Student: An arginine projects from a helix at the binding site of our target, a phosphate ABC transporter substrate-binding protein from Betaproteobacteria.

The target sequence is: MHAYLKSALTLALCVPLLAAQAVDDSLAVIAHPGVPKVDATTLQRLYTGRAIEVAGSPVNVVNLTSGNPVRERFLTQVLKTDNERYIAYWTVRRHVGKGVPPRELRSTAEVIEFVQSTPGAVGYVGSADIKPGMNVVFKP

Our starting nanobody, numbered sequentially like the target, is: EVQLVESGGGLVQPGRSLTLSCAASGFTFSEYIMGWYRQAPGKQRELVAAIMDDSTYYADSVKGRFTISRDNAKNSIYLQMNSLRPEDTALYYCAAFGDENLSGYWGQGTQVTVSS

In silico complex, binder last:
């Protein structure tokens, strides 16, 4: 009884608990120092080209590339959309002369580097990527 | 209660014409970017034509053959498709994008099949 319980409990409890812990709802929006905290409505406007400033200062939002799980969560949780529809939105907007989509970066490491080196930069990362000293301007 | 309903699809011979319609309910078209998209089997959805205010866009594959138009009084857009080719065969979707709806409103699509 105790022997099978140890083996079954270890496999079953570890696997489901790890899968539940791997449900990465935790993301954060980070920005260059000096960019103030923002709300979801402001982020929605910035990432759809309907705003280019926060508190009167220009910002430069960036996306992760399509297929990145953190991008999928950001689109779903913050922009309330999915990747296909977000691309469709920007495809039409760009072609009718209403702006260009945010620059795409390939990894959260590139987002962190860009945000720290570029005044006004804004990007999103998983919570596990946050380090002390980062300017976290939004959490869902 | 917001709906986009496409109509006018069908089976036509190459070289013929077809007019697609998209009627909206629950919102006013004039404040939206409107587009026609198509998706052929096994292919990605592509923008075919778009209209906002005085600006229009056409994909290179349809320029000179397709015309998008808008009737704001009827909350409708149209796609006039002339000189149809087999490669125009696709499910055609109407879409509308406004400030308050980042996902856009999408219709269910209308099938266009161009075949001898």
């Amino acid at each position: 009884m105790h022997a099978y319980l140890k083996s079954a409990l270890t496999l079953a409890l570890c696997v489901p608990l790890l899968a539940a812990q791997a449900v990465d709802d935790s993301l954060a929006v980070i920005a260059h120092p000096g960019v103030p905290k923002v709300d979801a409505t402001t982020l929605q406007r910035l990432y759809t080209g309907r705003a280019i400033e926060v508190a009167g200062s220009p910002v430069n939002v960036v996306n992760l590339t399509s297929g990145n799980p953190v991008r999928e969560r950001f689109l779903t949780q913050v922009l309330k959309t999915d990747n296909e529809r977000y691309i469709a939105y920007w495809t039409v907007r760009r072609h009718v002369g209403k702006g260009v989509p945010p620059r795409e970066l390939r990894s959260t490491a590139e987002v962190i580097e860009f945000v720290q080196s570029t005044p006004g930069a804004v990007g999103y990362v998983g919570s596990a990527d946050i380090k002390p000293g980062m300017n976290v301007v939004f959490k869902p | 209660e917001v709906q986009l309903v496409e109509s006018g699809g069908g089976l036509v011979q190459p070289g013929r014409s077809l007019t697609l319609s998209c009627a909206a309910s629950g919102f006013t078209f004039s404040e939206y970017i409107m587009g026609w998209y198509r998706q052929a089997p096994g292919k990605q959805r592509e923008l075919v034509a778009a209209i906002m205010d005085d600006s229009t866009y056409y994909a290179d594959s349809v320029k000179g053959r397709f015309t998008i138009s808008r009737d704001n009084a009827k909350n409708s857009i149209y796609l006039q498709m002339n000189s149809l080719r087999p490669e125009d065969t696709a499910l055609y979707y109407c879409a509308a994008f406004g400030d308050e709806n980042l996902s856009g409103y999408w219709g269910q699509g209308t099938q266009v099949t161009v075949s001898s």

What surrounds that arginine?

Tutor: Target R85 lies beside E84, with A88, Y89, V92 and V96 forming a hydrophobic stretch further along. The structures here are computed, so every binding outcome is a prediction rather than a measurement.

Student: We begin with T56P in CDR2, where threonine makes no steady contact. Any binding benefit?

Tutor: Yes, a predicted benefit, so this becomes the parent, the design we build on. Proline only grazes target H95 and V96, but the pose shifts: binder I33 meets target Y89, and binder D53 forms a salt bridge with target K98. Proline may act by stiffening the loop.

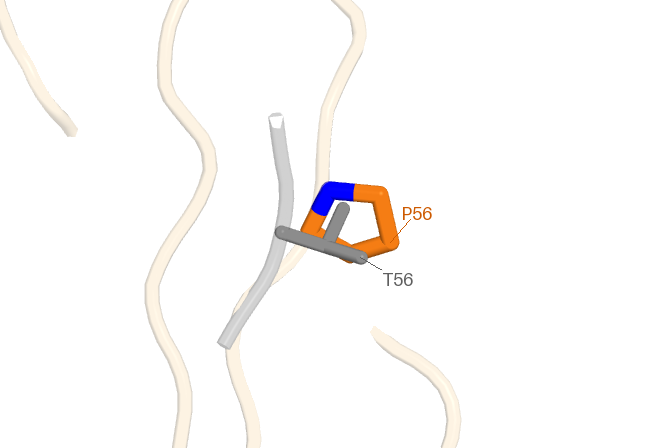
T56P with the old binder overlaid on the new pose, old side chain gray and new orange; target residues, otherwise blue, are too distant to appear. Each close-up shows one of several predicted models, with close polar atoms joined by dashes; the discussion ignores those that don't recur across predictions.

Student: Binder S55 touches target V96, P56 grazes the target, and Y57 rests on its T91 and H95. If I order S55N/P56V/Y57P, should I expect better or worse binding?

Tutor: Worse; predicted binding drops. Asparagine hydrogen-bonds to the target's V96 backbone and the new proline meets H95 and V96, but the pose moves and the bridge to target K98 disappears. No single substitution can be blamed.

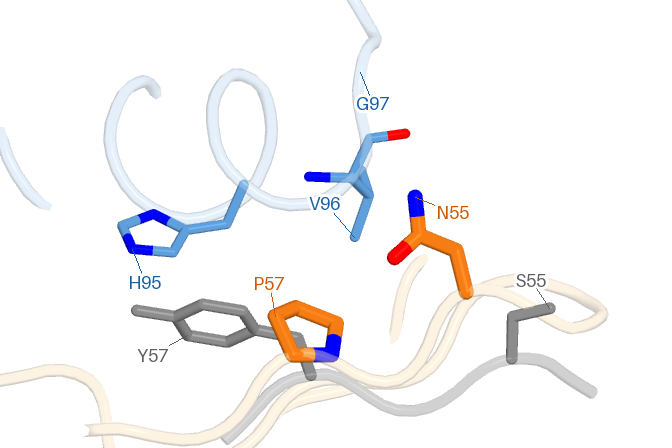
Y57P and S55N, overlaid, with target H95, V96 and G97.

Student: In CDR3, G104 only brushes target R85. Would swapping the parent for G104I improve our hit?

Tutor: No, a predicted setback. Isoleucine leans on R85, but the salt bridge to target E84 and a backbone bond to target K80 vanish. Its bulk may displace its neighbours.

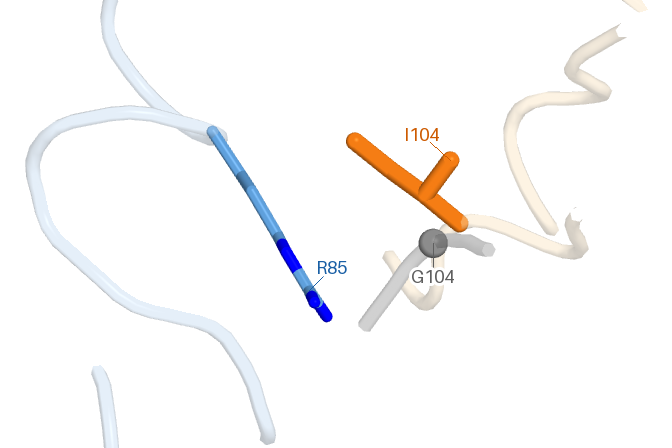
G104I beside target R85.

Student: Is G104Q, replacing that same glycine, a gain-of-affinity substitution?

Tutor: No, it reduces predicted affinity. Glutamine hydrogen-bonds with target R85, yet the binder shifts and loses contacts with target Y89, V92 and K98. Both polar and hydrophobic replacements suffer, suggesting that glycine's smallness or flexibility matters.

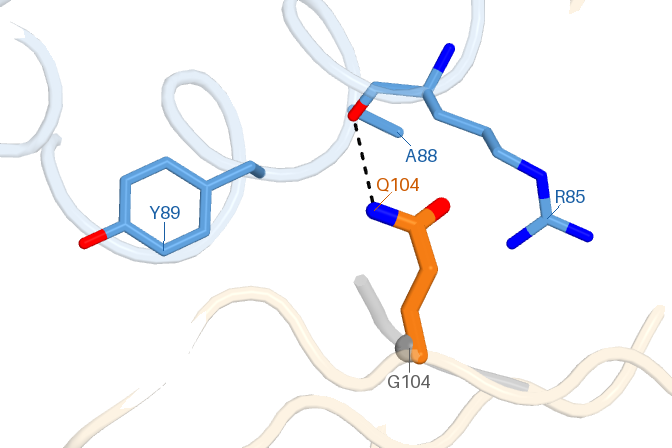
G104Q, overlaid, with target R85, A88 and Y89.

Student: The backbone of binder S103 hydrogen-bonds to target K80 and R85. Does S103A lose affinity?

Tutor: Yes, modelled affinity is lost. Alanine keeps the R85 bond and touches target T81, but the K80 bond goes, as does binder I33's contact with target Y89. Removing the hydroxyl may alter how the loop settles.

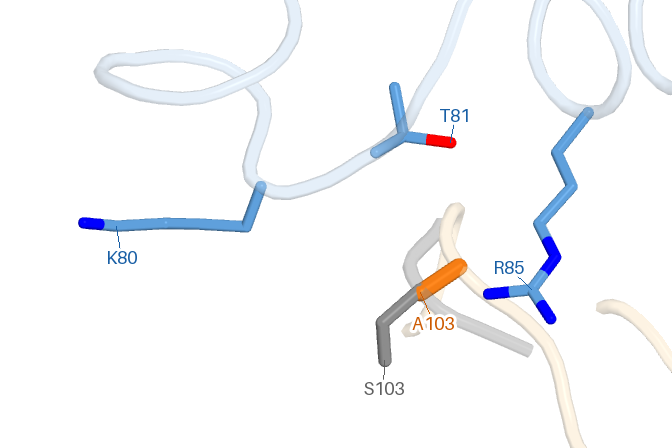
S103A with target K80, T81 and R85.

Student: CDR3's F97 lies against target R85 and A88. True or false: with F97G, the nanobody no longer binds as well as the parent.

Tutor: True, it is predicted to bind less well. Glycine makes no lasting contact, probably leaving a gap against the helix or loosening the loop's base.

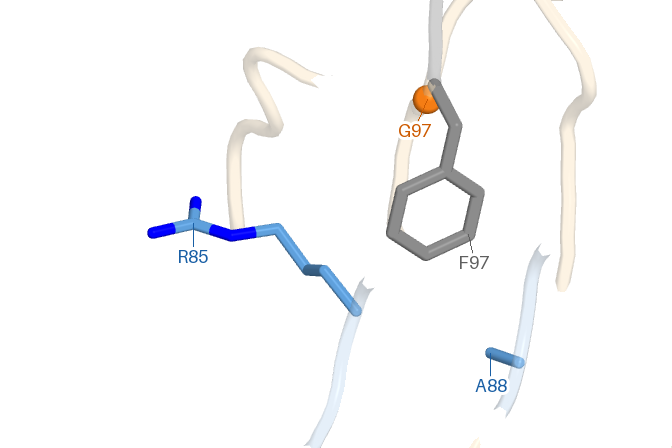
F97G with target R85 and A88.

Student: Any binding benefit from replacing that same ring through F97M?

Tutor: No predicted benefit, no harm, so the parent stays. Methionine just grazes target A88, and polar links to target K80, T81 and K98 are lost elsewhere. The contacts don't explain this tolerance.

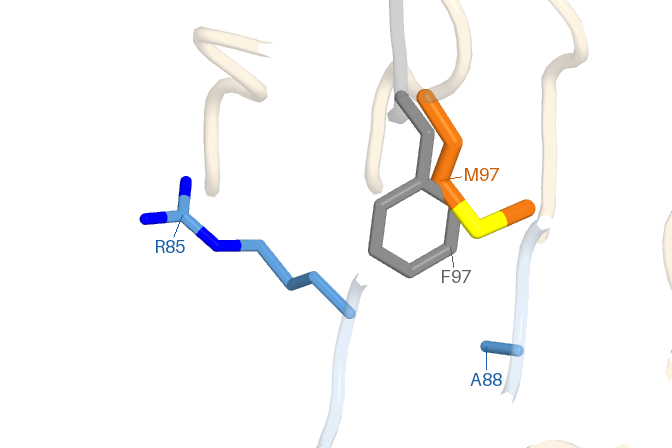
F97M with target R85 and A88.

Student: Binder M52 touches target R93, Y57 touches target T91 and H95, and S103 bonds to target K80 and R85. I'm considering ordering M52Y/Y57Q/S103D. Better or worse?

Tutor: Worse; computed binding drops. Tyrosine reaches target V96 and K98, glutamine meets target H95 and V96, and aspartate pairs with target R85. The pose shifts, however, and the lost packing on target Y89 and V92 may outweigh those gains.

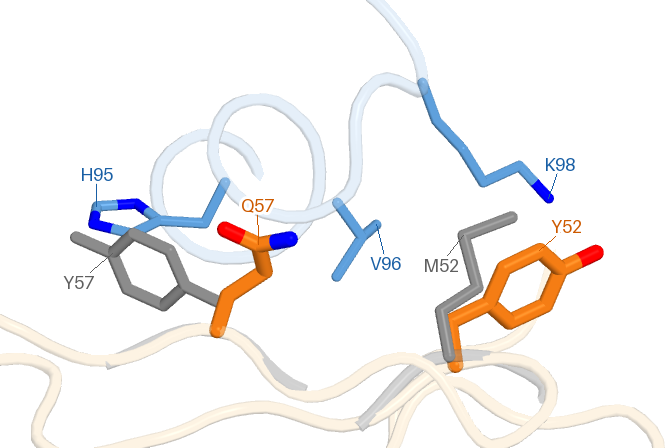
M52Y and Y57Q, overlaid, with target H95, V96 and K98.

Student: CDR2's A50 sits against target V92. Would moving to A50V improve our hit?

Tutor: No, a large predicted setback. No reliable bound arrangement emerges, so there are no contacts to read. Alanine plausibly fits a space too tight for a branched side chain.

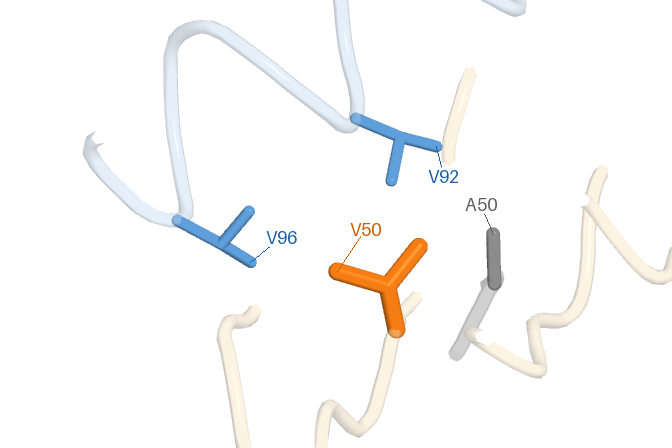
A50V with target V92 and V96.

Student: Back to binder M52, against target R93. Does M52L gain affinity?

Tutor: No, predicted affinity is essentially unchanged. Leucine touches target V96 instead, apparently trading one modest contact for another. The parent keeps methionine.

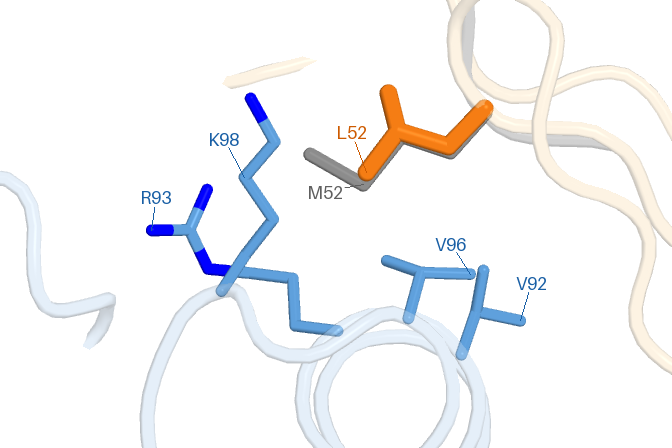
M52L with target V92, R93, V96 and K98.

Student: F97D puts a charge where the binder's ring meets target R85 and A88. Does it lose affinity?

Tutor: No, modelled affinity is preserved, though the parent stays. Aspartate forms a salt bridge with R85, and the backbone of binder A96 bonds to that arginine too. These polar contacts may compensate for the missing ring.

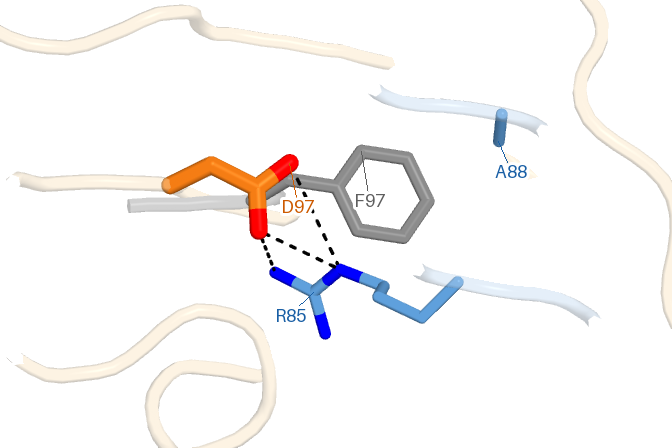
F97D with target R85 and A88.

Student: CDR3's E100 skims target Q44 and R50. True or false: E100Y binds less well than the parent.

Tutor: False; it is expected to bind about as well, and isn't carried forward. Tyrosine lies against target R50 while the backbone bond to target K80 goes, perhaps an even exchange.

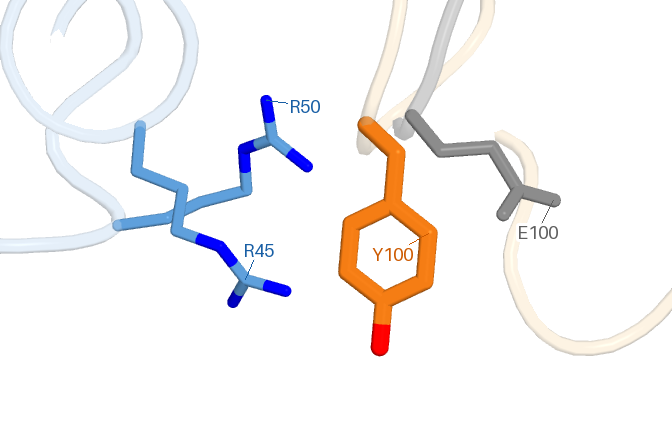
E100Y with the target's R45 and R50.

Student: This round combines M52W/F97M/S103K. The old residues contact target R93, R85 with A88, and K80 with R85, respectively. Any binding benefit?

Tutor: Yes, a large predicted benefit, making this the parent. Tryptophan spreads across target Y89, V92, R93, V96 and K98. Methionine fits against target R85, A88 and Y89, while lysine keeps the backbone bond to R85. Binder Y37 also bonds to R85, although the bridge to target K98 is lost. A broad indole plausibly suits those hydrophobic side chains and the carbon stems of arginine and lysine, but the credit belongs to the combination.

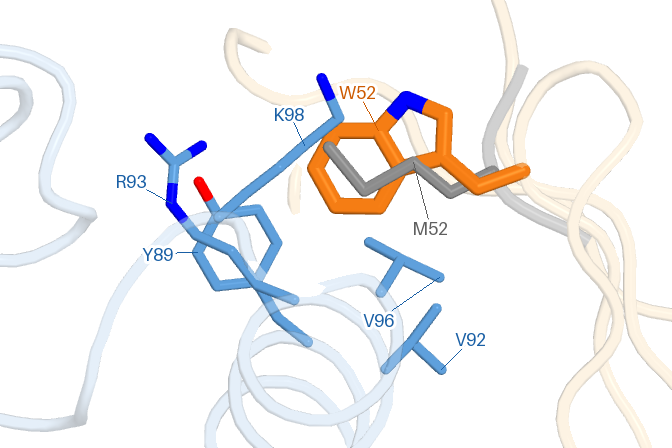
M52W with target Y89, V92, R93, V96 and K98.

Student: Binder M97 and K103 make those contacts, while L102 nestles against target T48, T81 and Y89 and bonds to R85. Should I expect better or worse binding if I order M97F/L102P/K103N?

Tutor: Much worse; predicted binding drops sharply. In a shifted pose, phenylalanine meets target A88, Y89 and V92, proline retains target T48 and Y89, and asparagine bonds to target K80 and T81. All three positions let go of R85, as does binder Y37. That may explain the drop, though the substitutions' effects can't be separated.

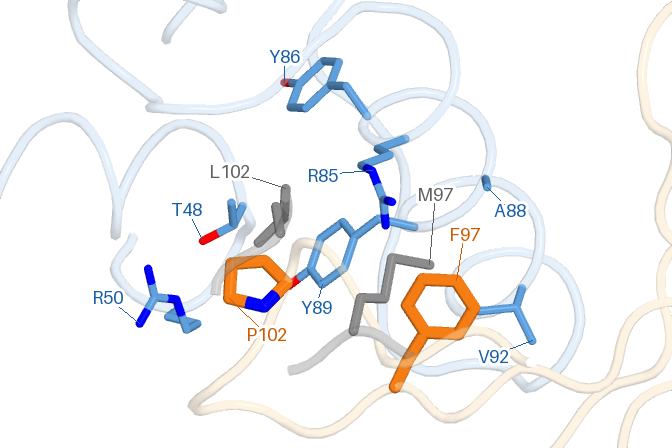
L102P and M97F, with target residues including T48, R85, A88 and Y89.

Student: Binder G104 still only brushes target R85. Would G104I improve our hit on this parent?

Tutor: No, a large computed setback. Isoleucine hardly reaches R85, while framework Y37, R45 and L47 lose contacts with target R85, E84 and A88, respectively. Again, bulk here seems to disturb the surrounding interface.

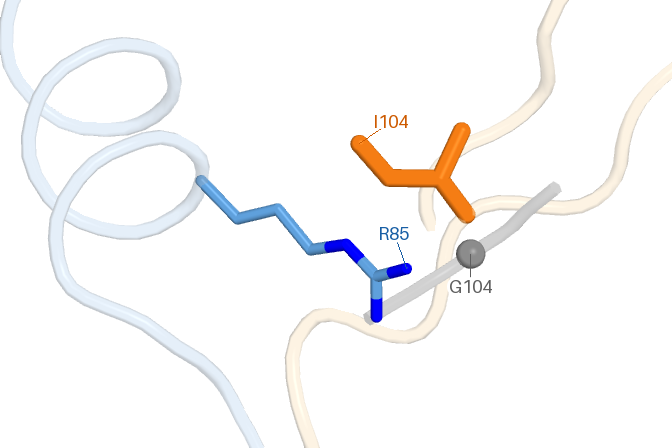
G104I beside target R85.

Student: Binder W52 covers the target patch from Y89 to K98, S55 touches target V96, and Y57 touches target T91 and H95. Does W52P/S55A/Y57I gain affinity?

Tutor: No, it greatly reduces predicted affinity, and no dependable pose remains. Removing both aromatics and introducing proline may strip away packing and distort CDR2, but that is inference without contacts to support it.

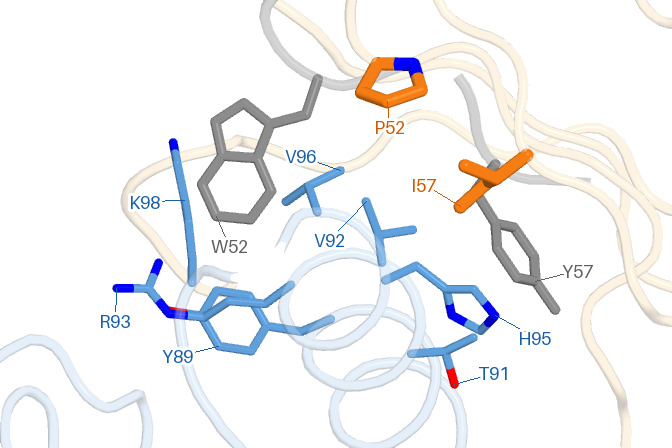
W52P and Y57I, with target residues including Y89, V92, H95 and V96.

Student: CDR3's D99 touches target R50 and Y89, and its backbone bonds to R50. Does D99E lose affinity?

Tutor: No, it gains predicted affinity and becomes the parent. Glutamate keeps the R50 contacts, gives up Y89 and adds a salt bridge with target R93. Its extra methylene probably brings the charge within reach.

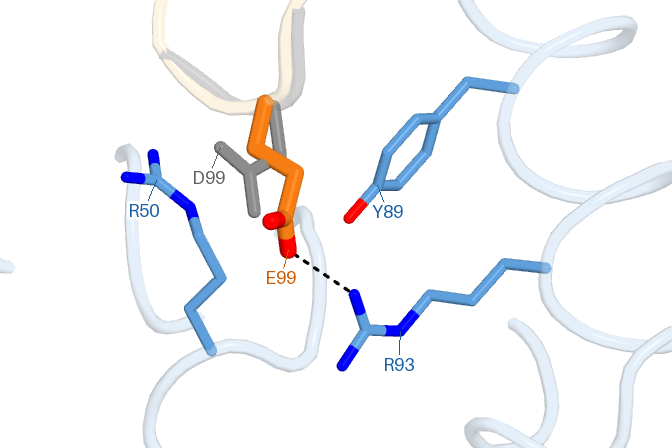
D99E with target R50, Y89 and R93.

Student: Which design comes out best overall?

Tutor: The one carrying M52W/T56P/F97M/D99E/S103K, predicted to bind far better than the start, with a confidently modelled interface.

Its sequence is: EVQLVESGGGLVQPGRSLTLSCAASGFTFSEYIMGWYRQAPGKQRELVAAIWDDSPYYADSVKGRFTISRDNAKNSIYLQMNSLRPEDTALYYCAAMGEENLKGYWGQGTQVTVSS

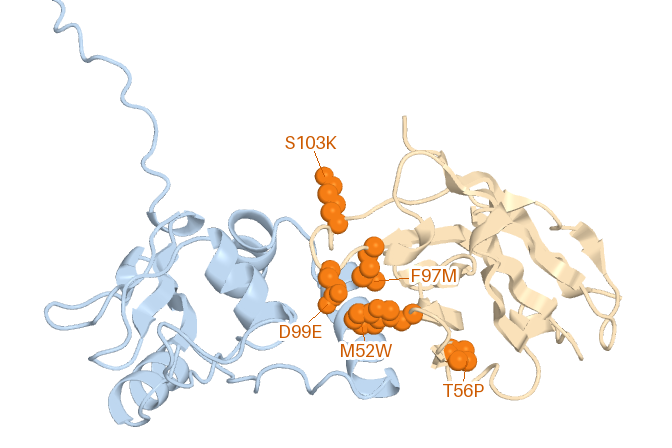
The final complex, target pale blue and binder pale orange, with side chains that differ from the start as orange spheres.

Student: What does this target want from a binder?

Tutor: The predictions favor broad packing along its helix, flanked by complementary charges. In CDR2, they favor small A50 against target V92, proline at 56, and aromatics at 52 and 57, though the evidence for those rings comes from combined substitutions.

In CDR3, binder position 97 does best with a side chain facing target R85 and A88; phenylalanine, methionine and aspartate all serve. Binder L102 covers target T48, T81 and Y89. The longer acid at 99 reaches target R93, while binder E100 pairs with target R50 and framework R45 with target E84.

The predictions disfavor valine at binder position 50, glycine at 97, alanine at 103 and bulk at 104. They also discourage judging a substitution by its own new contacts, since a local gain can come with losses elsewhere in the interface.